# Side-chain replacements in a minibinder for a Verrucomicrobiota protein

The target is a soluble ligand binding domain-containing protein from Verrucomicrobiota, possibly a single domain of it: MNRLLNMLNGKLWGVAFASAIILLTGCFTGSGKGGGYNVGEEIAPPLGLSVGEKVTIRFAGIPTPPPPHEERVRDDGTIHPPYLNKPVTAEGLTPPQLQGKLQEAYVPRIFSTLSITVITEDRLFTINGEVIRSGRYPYVGETTAVEAISQAGGLTDFAKKRKISVIRGNGSQITFDYEKARRDSQFDPPIYPKDIIDVPRRLY

The starting design is an 80-residue minibinder: SNYIFYIEQPDGGILIKVDLDKKTAYVYTYGRDFEYDDIEGIVNYLLEENGLPLDVEIEIIEIEDEEEWERLLEEAEKAQ

The site lies on target loops: Gly61 to Thr64 with nearby Pro67, then Pro82, Tyr83 and Asn85, and finally Pro108 to Thr113. All structures and outcomes here are computed, and none is measured in an assay. Each trial alters the current lead, initially the starting design, and is compared with it.

## Trial 1

The binder's first-strand Ile7 rests on target Tyr83, its loop Gln9 hydrogen-bonds to the Ile110 backbone and touches Phe111, and its first-helix Asp38 contacts Ile110 and forms a salt bridge with Arg109. What do Ile7Ala, Gln9Asn and Asp38Thr do?

Prediction: They are expected to reduce affinity sharply and are dropped. No reliable binding arrangement emerges. Disturbing nonpolar packing, a hydrogen bond and a charge pair at once may be too much.

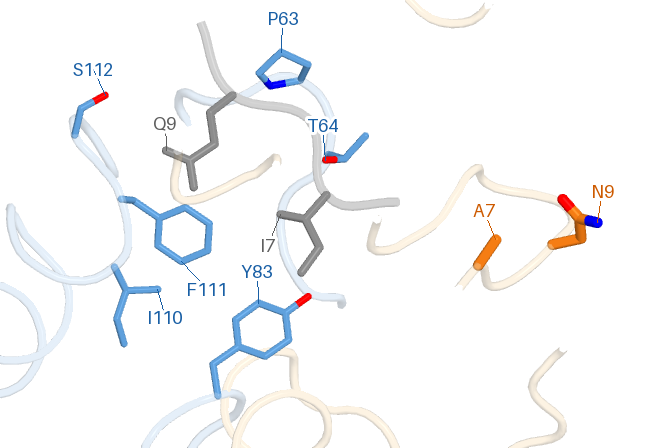
Gln9Asn and Ile7Ala near target Tyr83, Ile110 and Phe111, with old side chains gray, new ones orange and target residues blue. In every panel, a dashed line is a polar contact in that particular model; only those that persist from model to model count as bonds in the text.

## Trial 2

Binder Glu8, on the first strand, lies against target Pro63 and makes a backbone hydrogen bond to Thr64, while loop residue Phe34 grazes Arg109 and Ile110. How do Glu8Lys and Phe34Tyr fare?

Prediction: The pair is expected to enhance affinity and joins the current lead. Lys8 keeps the earlier contacts and also packs against Thr64, perhaps through its long hydrocarbon stem. Tyr34 stays marginal, though neither replacement is tested alone.

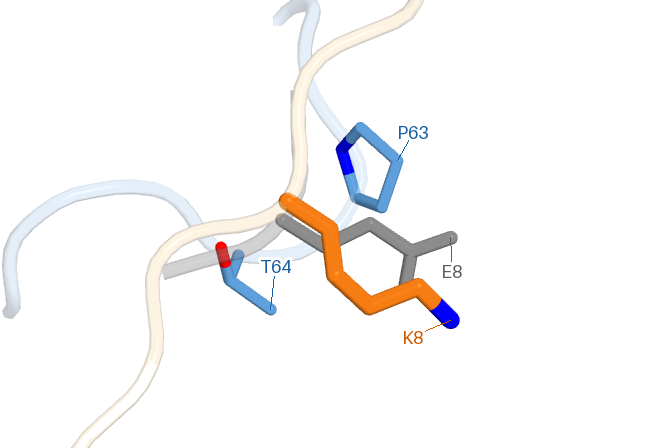
Glu8Lys beside target Pro63 and Thr64.

## Trial 3

Binder Ile7 contacts target Tyr83, loop residue Arg32 hydrogen-bonds to the backbone of Pro108 and Ile110, and Tyr34 skims Arg109 and Ile110. What follows from Ile7Gln, Arg32Thr and Tyr34Gln?

Prediction: A large drop in affinity is expected, with no dependable pose, so the current lead stands. Glutamine may be too polar beside the target's ring, and threonine is probably too short to replace arginine's hydrogen bonds.

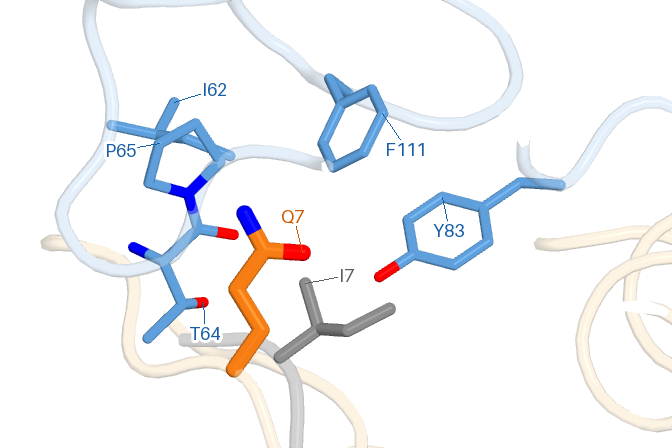
Ile7Gln near target Ile62, Tyr83 and Phe111.

## Trial 4

Binder Lys8 lies along target Pro63 and Thr64, while Gln9 touches Phe111 and hydrogen-bonds to the backbone of Ile110 and Ser112. What is the effect of Lys8His and Gln9Glu?

Prediction: They are expected to reduce affinity greatly and are discarded. The binder has no clear placement. Histidine lacks lysine's flexible stem, and glutamate may put a charge where glutamine donates a hydrogen bond.

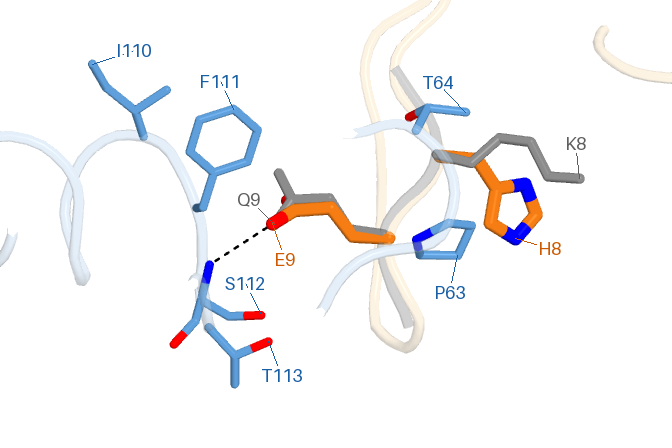
Gln9Glu and Lys8His near target Pro63, Thr64, Ile110 and Ser112.

## Trial 5

Binder Lys8 meets target Pro63 and Thr64, and Asp38 pairs with Arg109 beside Ile110. What happens with Lys8His and Asp38Glu?

Prediction: Much lower affinity is expected, and the current lead stays. No convincing complex forms, although the acidic charge is preserved. Histidine, shared with the previous trial, is one suspect, and glutamate's extra length is another.

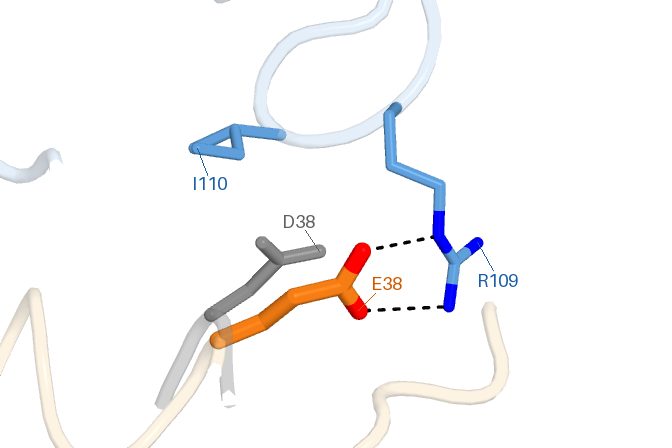
Asp38Glu beside target Arg109 and Ile110.

## Trial 6

Binder Gln9 engages target Ile110, Phe111 and Ser112, and first-helix Glu40 hydrogen-bonds to Asn85. How does the design respond to Gln9Val and Glu40His?

Prediction: These replacements are expected to reduce affinity steeply and are not kept. The pose becomes uncertain. Valine's side chain cannot hydrogen-bond, and histidine may meet Asn85 poorly, so either could contribute.

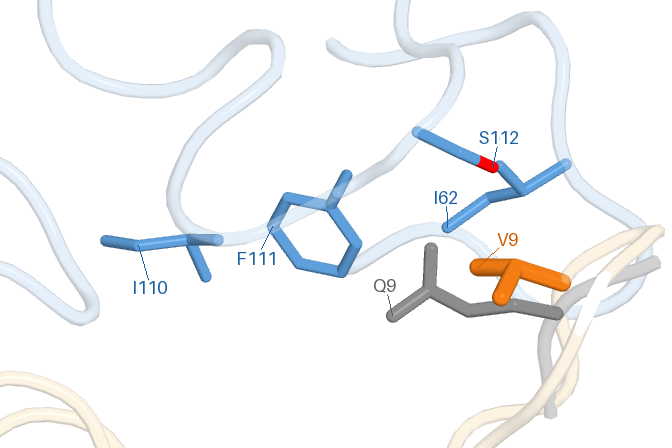
Gln9Val near target Ile110, Phe111 and Ser112.

## Trial 7

The binder's first-strand Tyr6 rests on target Thr64. In its first helix, Gly41 brushes Tyr83 and Asn85, and Leu46 leans on Tyr83. What comes of Tyr6His, Gly41Pro and Leu46Arg?

Prediction: Expected affinity falls a long way, no trustworthy pose remains, and all three are dropped. Proline may distort the helix, while arginine brings charge to a nonpolar contact. Histidine's share is unknown.

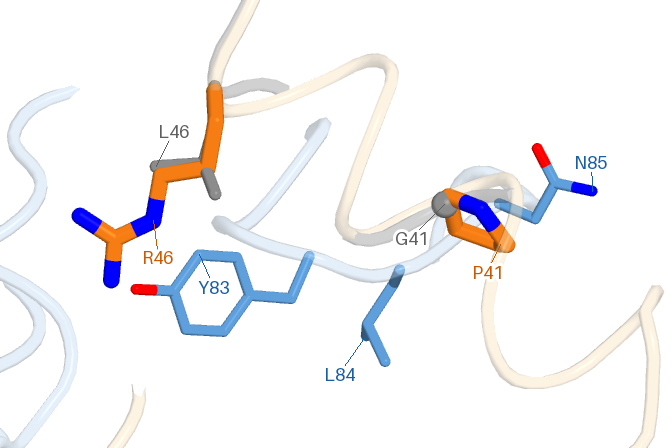
Leu46Arg and Gly41Pro near target Tyr83, Leu84 and Asn85.

## Trial 8

In the binder's first helix, Asp38 touches target Ile110 and pairs with Arg109, while Asn44 only just reaches Asn85. What do Asp38Gln and Asn44Gln bring?

Prediction: The pair is expected to reduce affinity severely, leaving the current lead in place. The binder finds no definite position. Glutamine cannot form the salt bridge and, like glutamate, may be too long at position 38, though Asn44Gln could also matter.

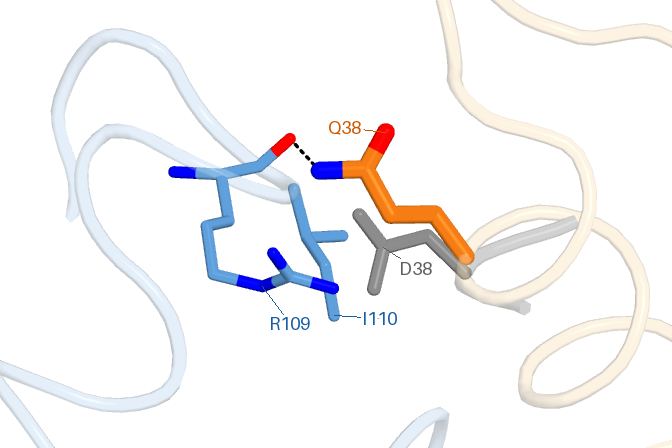
Asp38Gln beside target Arg109 and Ile110.

## Trial 9

Binder Gln9 contacts target Ile110, Phe111 and Ser112, Asp38 meets Arg109 and Ile110, and Leu46 sits against Tyr83. What is the result of Gln9Asp, Asp38Ala and Leu46Trp?

Prediction: Together they are expected to enhance affinity, and they enter the current lead. Asp9 gives up Ile110 and Phe111 but hydrogen-bonds to both the backbone and side chain of Ser112. Trp46 spans Pro67 and Tyr83 and hydrogen-bonds to the latter, a plausible benefit of its broad ring and NH group.

Ala38 makes only glancing contact, but binder Asp37 takes over the Arg109 salt bridge and also packs against and hydrogen-bonds to Asn85. The small alanine may allow this shift, although no replacement can be credited alone.

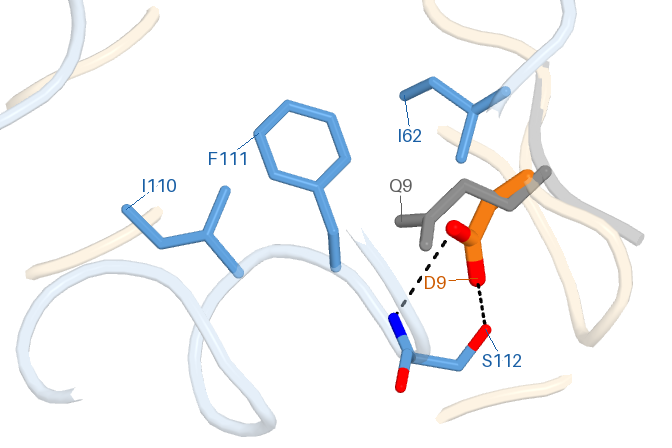
Gln9Asp near target Ile110, Phe111 and Ser112.

## Trial 10

The binder's loop Pro10 lightly touches target Ile62 and Ser112, and its first-helix Glu48 has no lasting contact. How do Pro10Ile and Glu48Lys compare?

Prediction: Enhanced affinity is expected, and both are carried forward. Ile10 only skirts Gly61 to Pro63, Ser112 and Thr113, and Lys48 stays clear. However, binder Lys8 gains a backbone-to-backbone hydrogen bond with Thr64, and Asp9 and Arg32 now pack against Phe111. Removing proline's constraint may let the loop settle better.

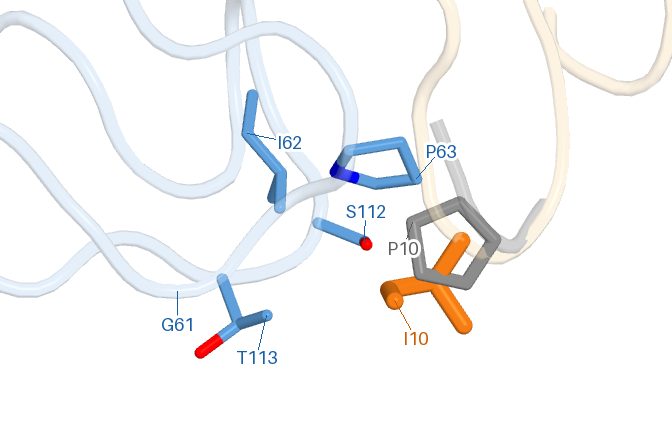
Pro10Ile near target Ile62, Pro63, Ser112 and Thr113.

## Trial 11

Binder Lys8 holds target Pro63 and Thr64, and first-helix Tyr45 covers Pro67, Pro82 and Tyr83. Where do Lys8Arg and Tyr45His leave the design?

Prediction: They are expected to reduce affinity and are set aside. Arg8 retains lysine's contacts, but His45 and its binder neighbor Trp46 both lose Pro67. The smaller, more polar ring probably covers this patch less well.

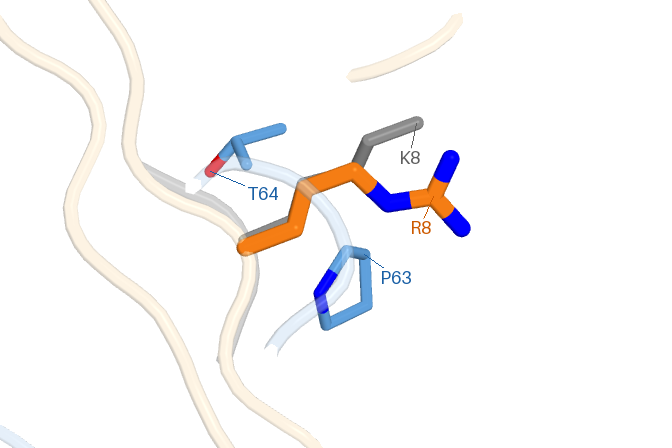
Lys8Arg beside target Pro63 and Thr64.

## Trial 12

Trp69 and Glu77, in the binder's second helix, make no consistent contact with the target. What do Trp69Phe and Glu77Tyr do?

Prediction: Affinity is expected to stay about level, and the current lead is retained. Neither new residue engages the target. Binder Ile10 gains packing against Ile62 while Lys8 loses its packing against Thr64, with no evident net effect.

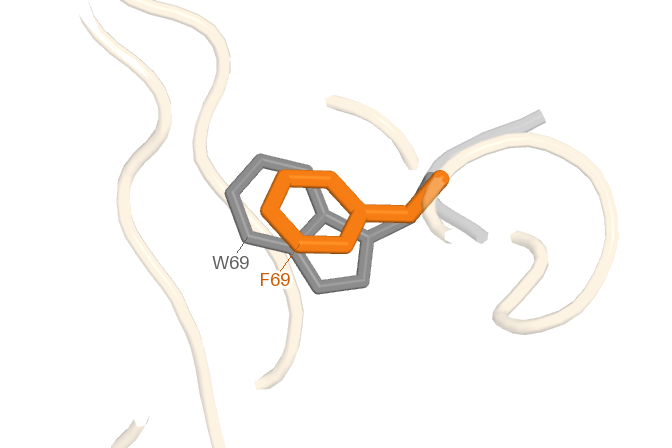
Trp69Phe, with no target residue close enough to draw.

## Trial 13

The binder's fourth-strand Glu62 and second-helix Leu72 have no regular target partners. What is the effect of Glu62Lys and Leu72Ile?

Prediction: Little change in affinity is expected, and neither is adopted. Both remain off the interface, which probably explains why even a charge reversal is tolerated.

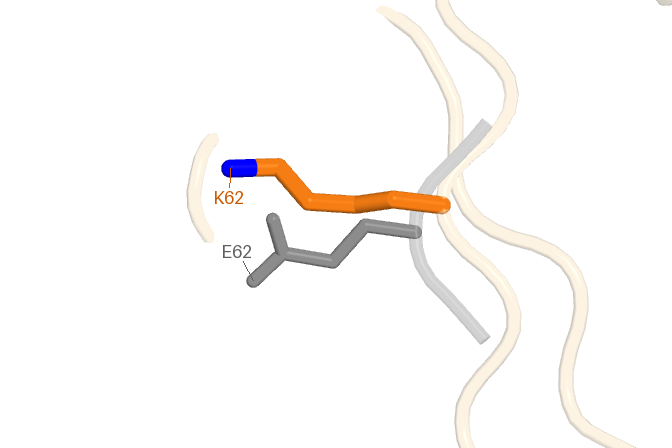
Glu62Lys, with no target residue near enough to show.

## Trial 14

Binder Ala38 grazes target Tyr83, Arg109 and Ile110, and Glu40 hydrogen-bonds to Asn85. How do Ala38Val and Glu40Asp fare?

Prediction: The pair is expected to leave affinity roughly unchanged and is not kept. Val38 packs against Arg109 and Ile110, and Asp40 preserves the hydrogen bond. Binder Asn44 gains a hydrogen bond to Asn85 while Asp37 loses its packing there, so gains and losses may cancel.

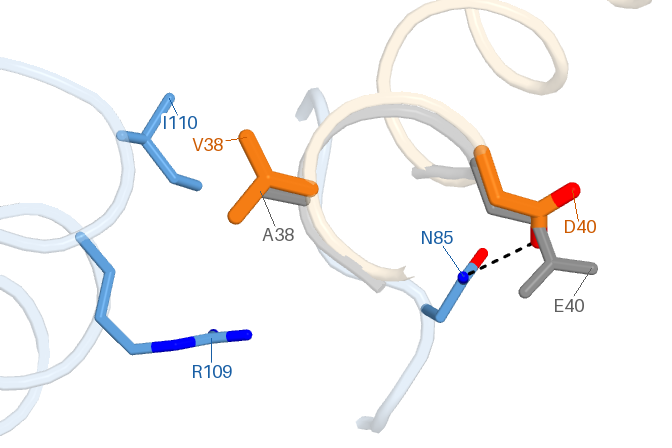
Ala38Val and Glu40Asp near target Asn85, Arg109 and Ile110.

## Trial 15

Neither Trp69 nor Lys78, in the binder's second helix, steadily touches the target. What follows from Trp69Phe and Lys78Ala?

Prediction: Expected affinity is much the same, so the current lead stands. The new side chains also lack lasting contacts, suggesting that these positions matter little to recognition.

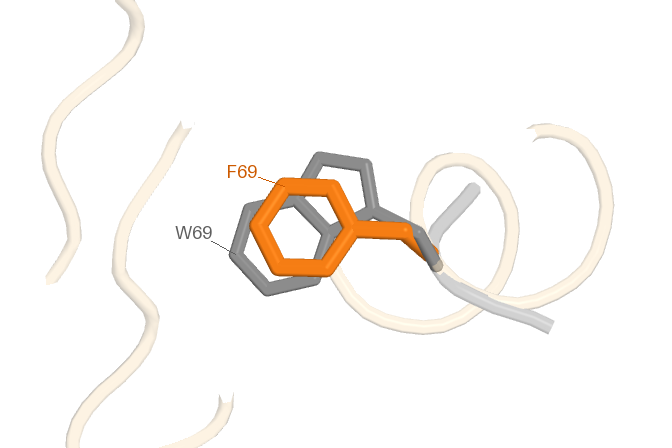
Trp69Phe, with no target residue within drawing range.

## What this target wants from a binder

The best design comes from trial 10 and carries Glu8Lys, Gln9Asp, Pro10Ile, Phe34Tyr, Asp38Ala, Leu46Trp and Glu48Lys. Its predicted affinity is far above that of the starting design, and its modelled interface is well defined.

Its sequence is: SNYIFYIKDIDGGILIKVDLDKKTAYVYTYGRDYEYDAIEGIVNYWLKENGLPLDVEIEIIEIEDEEEWERLLEEAEKAQ

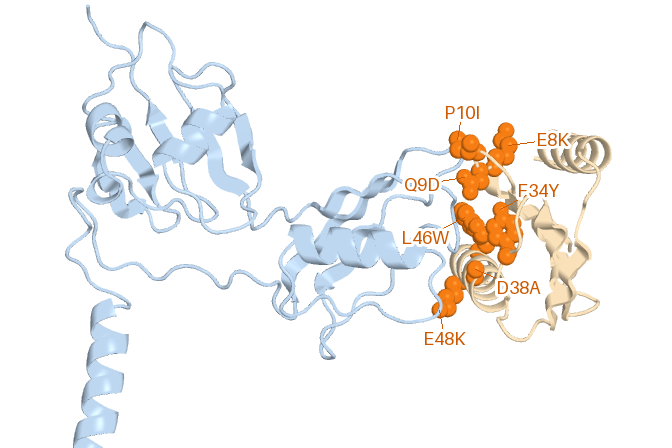
The final complex, with the target pale blue, the binder pale orange and side chains that differ from the start as orange spheres.

The predictions favor nonpolar and aromatic cover for target Tyr83. Binder Ile7 and Ile42 rest on it, Ile7 also reaches Phe111, and the large rings of Tyr45 and Trp46 extend to Pro67.

Around that patch, they favor well-placed polar groups. Binder Lys8 runs along target Pro63 and Thr64, Asp9 and Asp11 hydrogen-bond to Ser112, and Arg32 reaches the backbone of Pro108 and Ile110. Binder Asp37 links Arg109 and Asn85, with an acid at position 40 also bonding to Asn85. With Asp37 in that role, a small nonpolar residue suits position 38.

The predictions disfavor designs with alanine or glutamine at binder position 7, histidine at 8 or 45, asparagine, glutamate or valine at 9, threonine at 32, glutamate or glutamine at 38, proline at 41, or arginine at 46. Each appears only alongside other replacements, so these cautions are tentative. The replacements tried in the second helix and fourth strand offer no predicted gain.